The target was a MerR family transcriptional regulator from Bacteroidota, possibly a single domain of it.

Target sequence: MSTTYIKITDFCGSHGIETTYVERLQDYGLISLHDREFIQHEELPRVEKIIRLNREMDINFEGIDVILNLLERIEKLDTDVQKLRNRLNLYE

Starting nanobody, numbered sequentially along the chain: QVQLQESGGGLVQAGGSLRLSCAASGSITSPYYMGWYRQAPGKQRELVAHSSIGGITIYADSVKGRFTISRDNAKNTVYLQMNSLKPEDTAVYYCNALQLVRVSETDSYWGQGTQVTVSS

Modelled complex:
């Protein structure tokens, strides 16, 4: 499948936010936009998480960057633990 | 292996209604988004509607107020109620499911598509 995009105007209208806000997220480096007009649809969960952290929890962009990096590390550790458990089951 | 099974397409007169449904089966657990895209001949695939597991919806402006997306999370099934259909809505409608794999990684699954034809 080719890459599928959502217009930022559709996204912002549904979320009740300004398109300039989403552009600020890109300018800070928290998200990537295609042609400054589109979000890849696979990126929607990440973009929504960033908005929730910033707008609902009042965490600034710098804090969000730290949180996202920590969450990725936690997810990797969980994956590694599951891989180790699977390997132990093979020897039991 | 994830399979998306679409149903409900067909031929309908302008001003009419159709209800699409799509059930996800296989190795899929609580997809983050389920929704619909459409593609008319010679045009790019475009969003129609997405519904997140938390109930947030995204609609294309061209269908807002006429189409309603709904979701049964227990059945991994998404529905699209299409009212006040116009000939411009004629397209193949594709079901999409977006599953989180990691914090920053997703898998996207697509159905085979169902034809919707709106005659004047």
């Amino acid at each position: 499948m080719s890459t599928t995009y959502i217009k930022i105007t559709d996204f912002c209208g549904s979320h009740g936010i300004e398109t300039t806000y989403v552009e600020r997220l890109q300018d800070y480096g928290l998200i990537s936009l295609h042609d400054r007009e589109f979000i890849q649809h696979e990126e929607l969960p990440r973009v929504e998480k960033i908005i929730r952290l910033n707008r609902e929890m009042d965490i600034n962009f710098e804090g969000i960057d730290v949180i996202l990096n920590l969450l990725e590390r936690i997810e990797k550790l969980d994956t590694d633990v599951q891989k180790l458990r699977n390997r132990l089951n093979l020897y039991e | 292996q994830v399979q998306l099974q679409e149903s409900g397409g067909g031929l309908v007169q302008a001003g009419g209604s159709l209800r699409l449904s799509c059930a996800a089966s296989g190795s899929i657990t609580s997809p983050y988004y389920m929704g619909w895209y459409r593609q008319a001949p010679g045009k790019q695939r475009e969003l129609v509607a997405h519904s997140s597991i938390g109930g947030i919806t995204i609609y294309a402006d061209s269908v807002k107020g006429r189409f309603t997306i709904s979701r049964d999370n227990a059945k991994n099934t998404v529905y699209l109620q299409m009212n006040s259909l116009k000939p411009e809505d004629t397209a193949v409608y594709y079901c999409n499911a977006l599953q989180l794999v990691r914090v920053s990684e997703t898998d996207s699954y697509w159905g085979q598509g169902t034809q919707v034809t709106v005659s004047s």

All structures and binding effects were predicted by computation, and none was measured experimentally.

## Round 1: Leu100, Val103 and Ser104

Leu100→Gln/Val103→Lys/Ser104→His was predicted to hurt binding. In the starting CDR3, Leu100 lay against target Pro45, Val103 against target Leu71 and Glu75, and Ser104 hydrogen-bonded to target Glu72. The variant could not be placed reliably. Losing nonpolar contact may have mattered, but no mutation could be singled out.

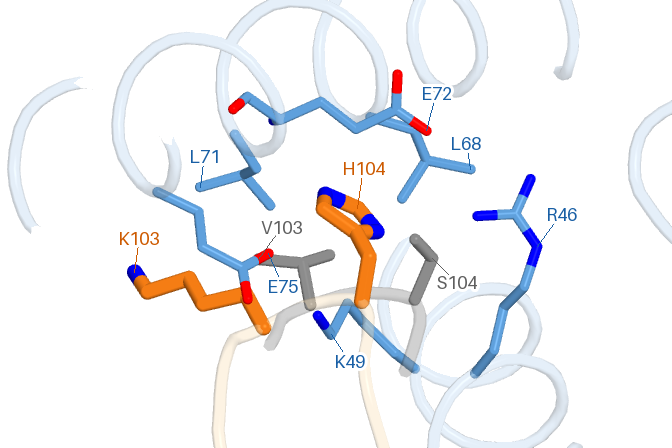
Val103→Lys/Ser104→His near target Leu71, Glu72 and Glu75, with old side chains gray, new ones orange and target residues blue. Throughout, dashed lines are the polar contacts of just the one model drawn; a bond that most other predictions lack is treated as absent in the text.

## Round 2: Leu98

Predicted binding after Leu98→Lys was reduced. The CDR3 leucine had rested against target Glu42 and Pro45, and the variant's position was uncertain. Although lysine could in principle pair with the glutamate, the site probably suited a compact nonpolar side chain better.

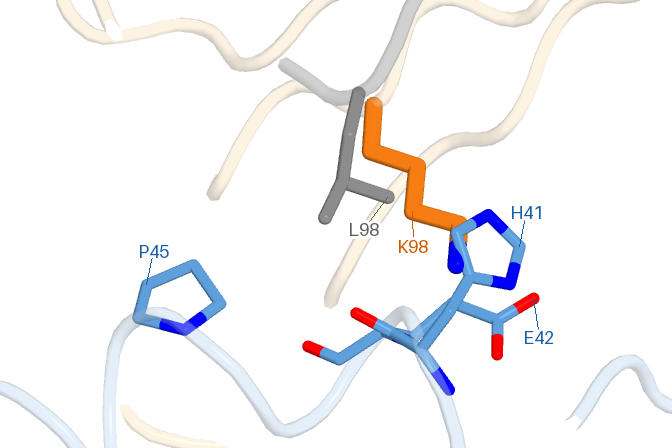
Leu98→Lys, overlaid on the earlier pose, with target His41, Glu42 and Pro45.

## Round 3: Tyr33

As a result of Tyr33→Lys, predicted affinity fell. This CDR1 tyrosine had contacted target Leu44 and Glu48 and hydrogen-bonded to the latter. No dependable binding mode emerged for lysine, whose flexible, charged chain was presumably a poor substitute for the ring.

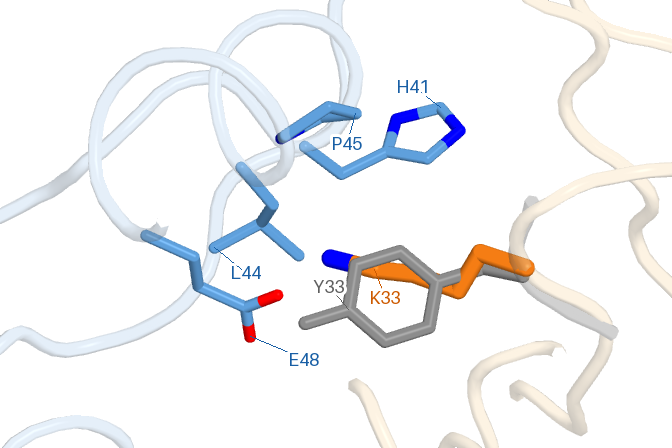
Tyr33→Lys, overlaid on the earlier pose, with target Leu44, Pro45 and Glu48.

## Round 4: Arg102

The Arg102→Gly variant was predicted to bind more tightly than the running best, and replaced it. The CDR3 arginine had leaned on target Glu75, which glycine only grazed. However, the binder's Val103 backbone gained a hydrogen bond to target Lys49, Ser104 gained one to target Arg46, and Tyr33 reached target Pro45. Binder Tyr32 lost its hydrogen bond to target Glu48. Glycine's small size and backbone freedom may have let the loop settle more favorably.

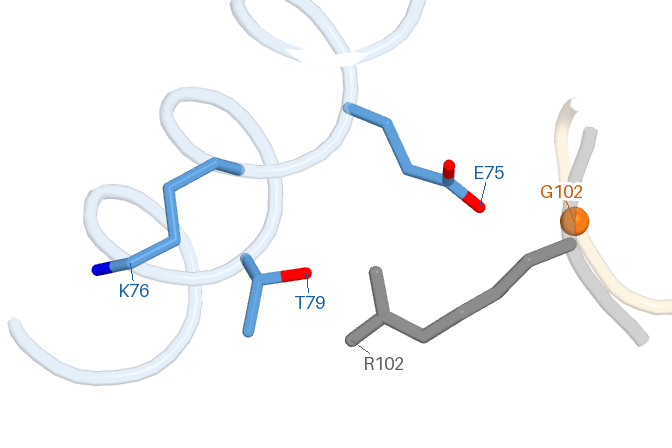
Arg102→Gly with target Glu75, Lys76 and Thr79.

## Round 5: Ser108

Ser108→His was predicted to hurt binding severely. This CDR3 serine had hydrogen-bonded to target His41 while sitting against target Glu42. The variant gave no trustworthy complex, possibly because an imidazole ring was too bulky for this close polar contact.

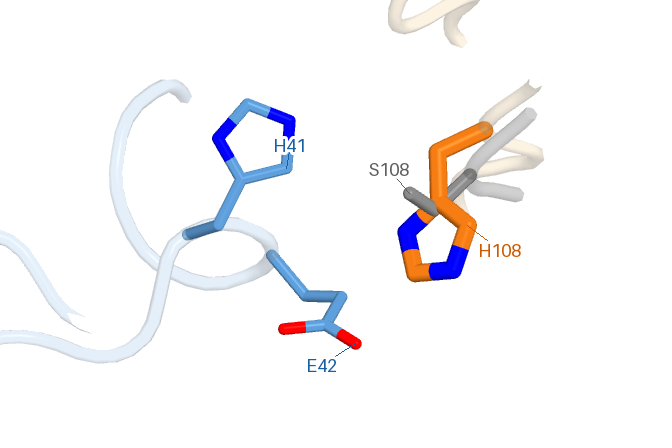
Ser108→His with target His41 and Glu42.

## Round 6: Tyr33, Gly102 and Thr106

Predicted binding after Tyr33→Phe/Gly102→Lys/Thr106→Gly was greatly reduced. Tyr33 had contacted target Pro45, Gly102 had brushed target Glu75, and CDR3 Thr106 had hydrogen-bonded to the backbone of target Glu42. The mutations removed hydroxyl groups and restored a long chain at binder position 102, but without a reliable complex their effects could not be separated.

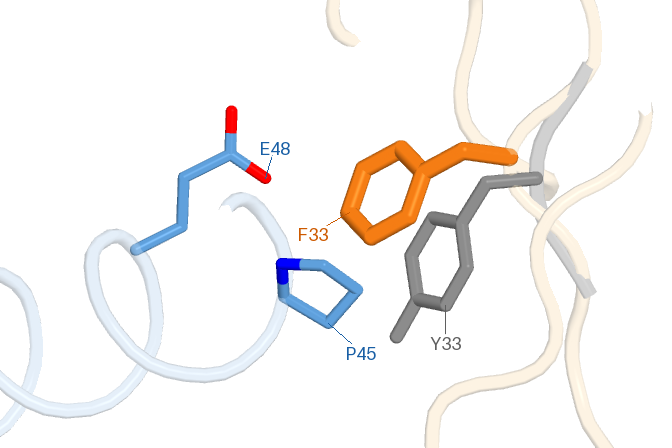
Tyr33→Phe, overlaid on the earlier pose, with target Pro45 and Glu48.

## Round 7: Val103, Ser104 and Ser108

With Val103→Ala/Ser104→Gln/Ser108→Lys, much predicted affinity was lost. Val103 had nestled against target Leu71, Glu72 and Glu75. Ser104 had hydrogen-bonded to target Arg46 and Glu72, and Ser108 to target His41. The variant's placement was unresolved. Shrinking the valine and lengthening the serines could each have spoiled the fit.

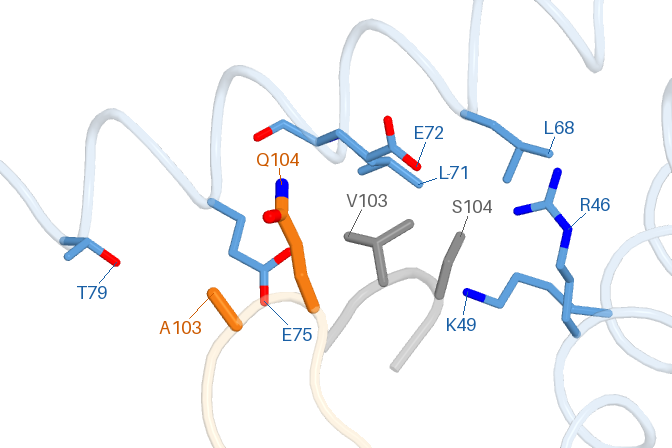
Val103→Ala/Ser104→Gln, overlaid on the earlier pose, with target Arg46, Leu71, Glu72 and Glu75.

## Round 8: Val103

The Val103→Thr variant was predicted to bind less tightly than the running best. Threonine kept the backbone hydrogen bond to target Lys49 and hydrogen-bonded to target Glu75, but gave up valine's packing against target Leu71, Glu72 and Glu75. Binder Thr106 gained contact with target Pro45, while Ser104 lost its bond to target Arg46. Since threonine resembles valine in shape, the result suggested that nonpolar character mattered here.

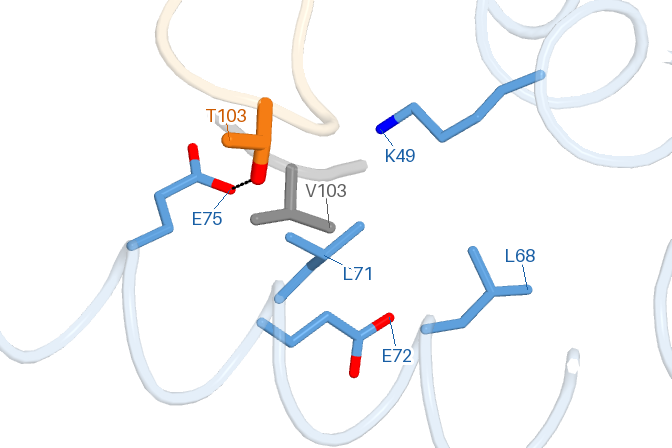
Val103→Thr with target Lys49, Leu71, Glu72 and Glu75.

## Round 9: Ile58

Ile58→Phe was predicted to hurt binding markedly. The CDR2 isoleucine had fitted among target Phe11, Ser14, His15 and Leu44, whereas the variant found no convincing position. Both side chains are hydrophobic, so the larger, flat ring probably did not suit the available space.

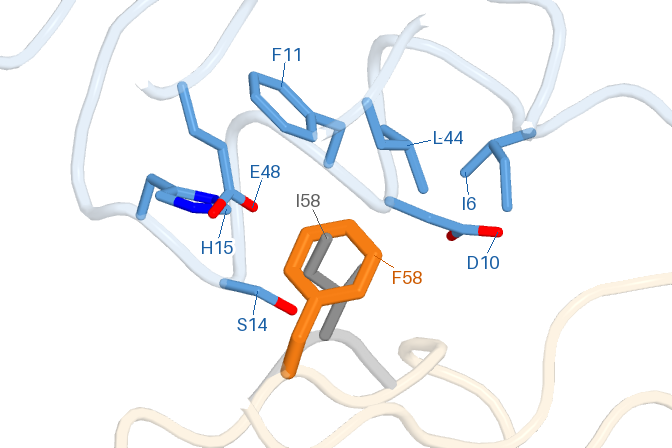
Ile58→Phe with target Phe11, Ser14, His15 and Leu44.

## Round 10: Ser52, Leu100 and Asp107

Predicted binding after Ser52→His/Leu100→Glu/Asp107→Tyr was improved, and the variant became the running best. Glu100 retained leucine's contact with target Pro45 and added a salt bridge to target Lys49. In CDR2, His52 only skimmed target Glu48, as serine had, and now target Arg52 as well. CDR3 position 107 made no consistent contact before or after. Binder Tyr37 and Leu47 lost contact with target Ile6, and Leu98 with target Glu42. The salt bridge was a plausible source of the gain, although it was not tested alone.

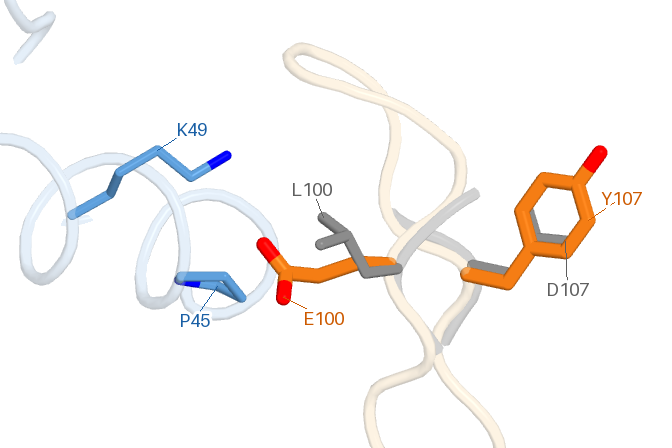
Leu100→Glu/Asp107→Tyr with target Pro45 and Lys49.

## Round 11: Thr29

As a result of Thr29→Ile, predicted affinity was essentially neither gained nor lost. Neither side chain at this CDR1 position engaged the target consistently, which probably explained the indifference. The mutation was not kept.

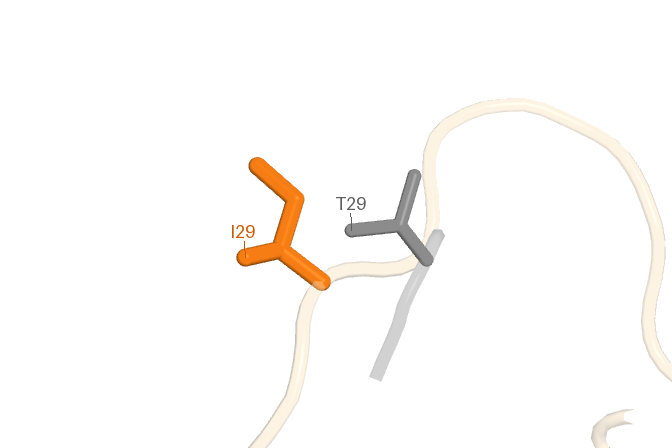
Thr29→Ile, with no target residue close enough to be drawn.

## Round 12: Glu105

The Glu105→Leu variant was predicted to bind about as tightly as the running best, and was not adopted. Although surrounded by CDR3 interface residues, neither glutamate nor leucine held a lasting target contact, so the charge appeared to matter little.

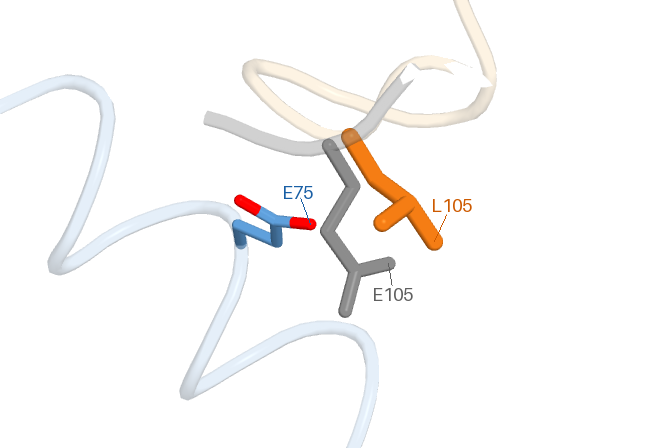
Glu105→Leu with target Glu75.

## Round 13: Tyr33, Ile56 and Gly102

Tyr33→Trp/Ile56→Ala/Gly102→Ala was predicted to hurt binding badly. Tyr33 had lain across target Leu44, Pro45 and Glu48, hydrogen-bonding to the last. CDR2 Ile56 had covered target Ser14 and His15, and Gly102 had lightly touched target Lys49 and Glu75. No credible complex was obtained. Crowding by tryptophan, lost isoleucine packing and a stiffer loop were all possible causes.

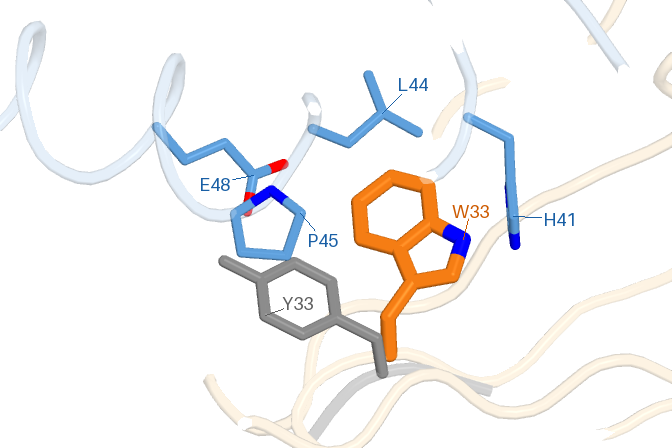
Tyr33→Trp with target Leu44, Pro45 and Glu48.

## Round 14: Asn96, Leu98 and Thr106

Predicted binding after Asn96→Ser/Leu98→Trp/Thr106→Tyr was sharply reduced. In CDR3, Asn96 had made marginal contact with target His41, Leu98 had sat against target His41 and Pro45, and Thr106 had hydrogen-bonded to the target Glu42 backbone. The variant could not be positioned with confidence. The large aromatic rings may have overfilled this region, although no mutation was isolated.

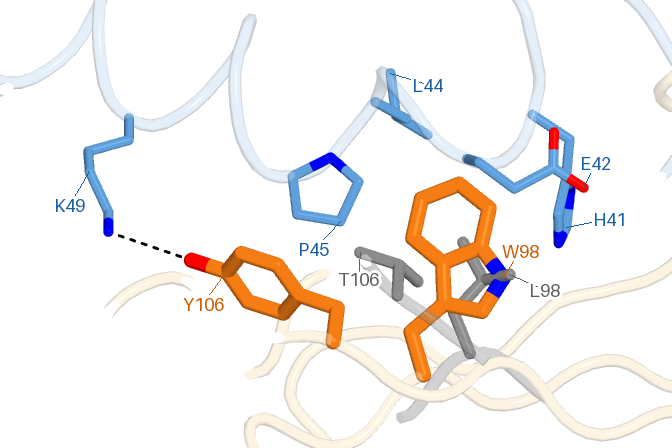
Leu98→Trp/Thr106→Tyr with target His41, Glu42 and Pro45.

## Round 15: Ser108

As a result of Ser108→Asn, predicted affinity declined. Asparagine kept serine's hydrogen bond to target His41 and added one to target Glu42, but no longer packed against His41. Elsewhere, binder Ile58 gained contact with target His15, Leu98 with target Glu42, and Ser104 formed a backbone hydrogen bond to target Glu75. However, Glu100 lost its salt bridge to target Lys49, and Val103 its contact with target Glu72. The larger side chain may have shifted CDR3 at a cost that outweighed these gains.

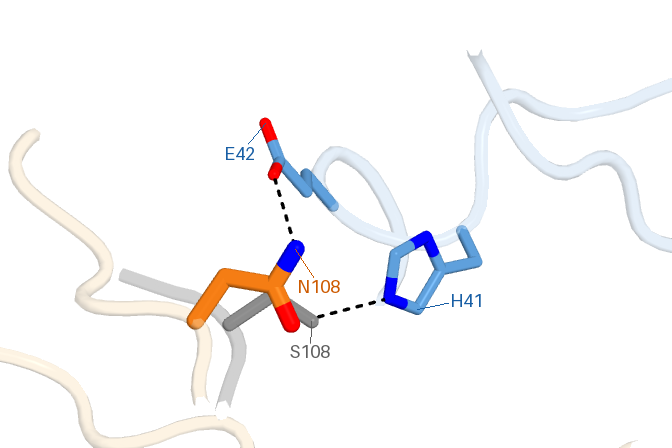
Ser108→Asn with target His41 and Glu42.

## Round 16: Ile28, Thr29 and Ser30

The Ile28→Ser/Thr29→Ile/Ser30→Ile variant was predicted to bind more tightly than the running best, and was carried forward. None of these CDR1 positions contacted the target consistently, before or after. Framework Leu47 regained target Ile6 and binder Ser104 hydrogen-bonded to target Glu72, while Tyr33 lost its hydrogen bond to target Glu48. The contacts did not clearly explain the gain, which may have reflected a change in loop shape. Thr29→Ile alone had been neutral.

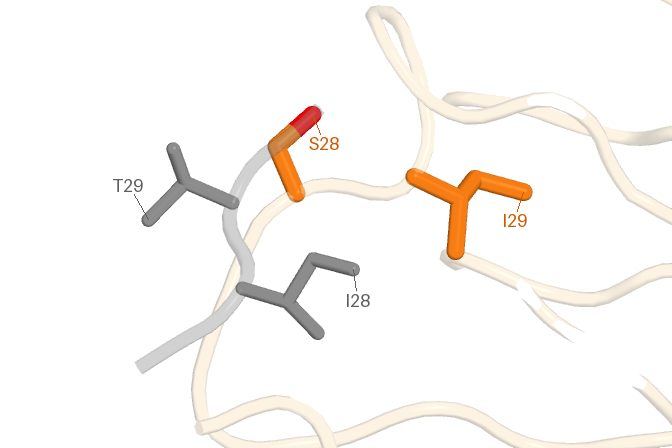
Ile28→Ser/Thr29→Ile, with the old binder overlaid on the new pose and no target residue close enough to be drawn.

## Round 17: Ile58, Gly102 and Val103

Ile58→Tyr/Gly102→Leu/Val103→Thr was predicted to hurt binding substantially. Ile58 had occupied the site formed by target Phe11, Ser14, His15 and Leu44. Gly102 had grazed target Glu75, and Val103 had contacted target Leu68, Leu71, Glu72 and Glu75. The variant's binding mode was indeterminate. The result agreed with the earlier penalties for an aromatic ring at binder position 58 and threonine at 103, but could not be apportioned.

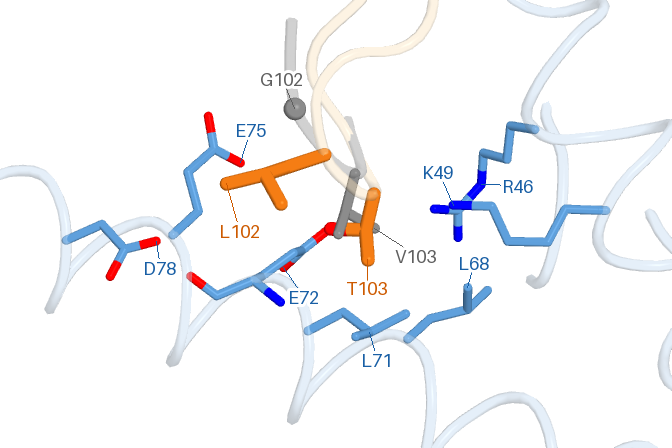
Gly102→Leu/Val103→Thr with target Leu68, Leu71, Glu72 and Glu75.

## Final design and target preferences

The best design came from round 16 and carried Ile28→Ser/Thr29→Ile/Ser30→Ile/Ser52→His/Leu100→Glu/Arg102→Gly/Asp107→Tyr. It was predicted to bind far better than the starting nanobody, with moderate confidence in the modelled interface.

Final sequence: QVQLQESGGGLVQAGGSLRLSCAASGSSIIPYYMGWYRQAPGKQRELVAHSHIGGITIYADSVKGRFTISRDNAKNTVYLQMNSLKPEDTAVYYCNALQEVGVSETYSYWGQGTQVTVSS

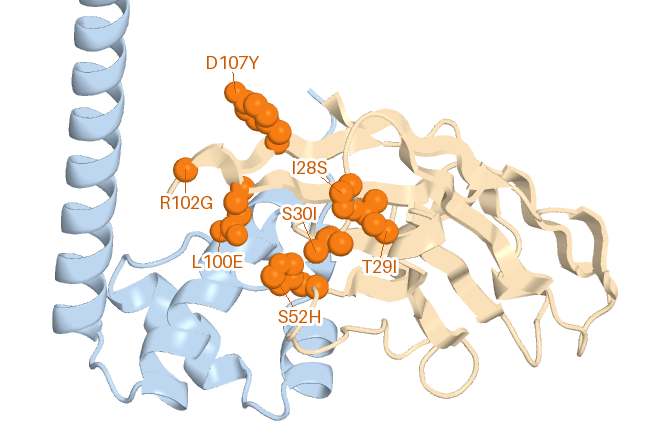
The final complex, with the target pale blue, the binder pale orange and side chains that differ from the start as orange spheres.

The predictions favored aliphatic side chains of moderate size at the main packing sites: binder Ile58 among target Phe11, Ser14, His15 and Leu44; Leu98 over target His41, Glu42, Leu44 and Pro45; and Val103 against target Leu68, Leu71, Glu72 and Glu75. Binder Tyr33 supplied an aromatic surface for target Leu44, Pro45 and Glu48, and framework residues covered target Thr4 and Ile6.

Small hydroxyl-bearing side chains provided hydrogen bonds, from binder Ser108 to target His41, Thr106 to the target Glu42 backbone, and Ser104 to target Glu72. Glycine was preferred at binder position 102, and glutamate at 100 complemented target Lys49. Support for Ser104, Thr106 and Glu100 came only from combined mutations and modelled contacts.

The predictions argued against lysine at binder positions 33 and 98, aromatic rings at 58, polar side chains at 103 and residues larger than serine at 108. Overall, they favored preserving close packing and CDR3 fit over adding bulk or an extra hydrogen bond.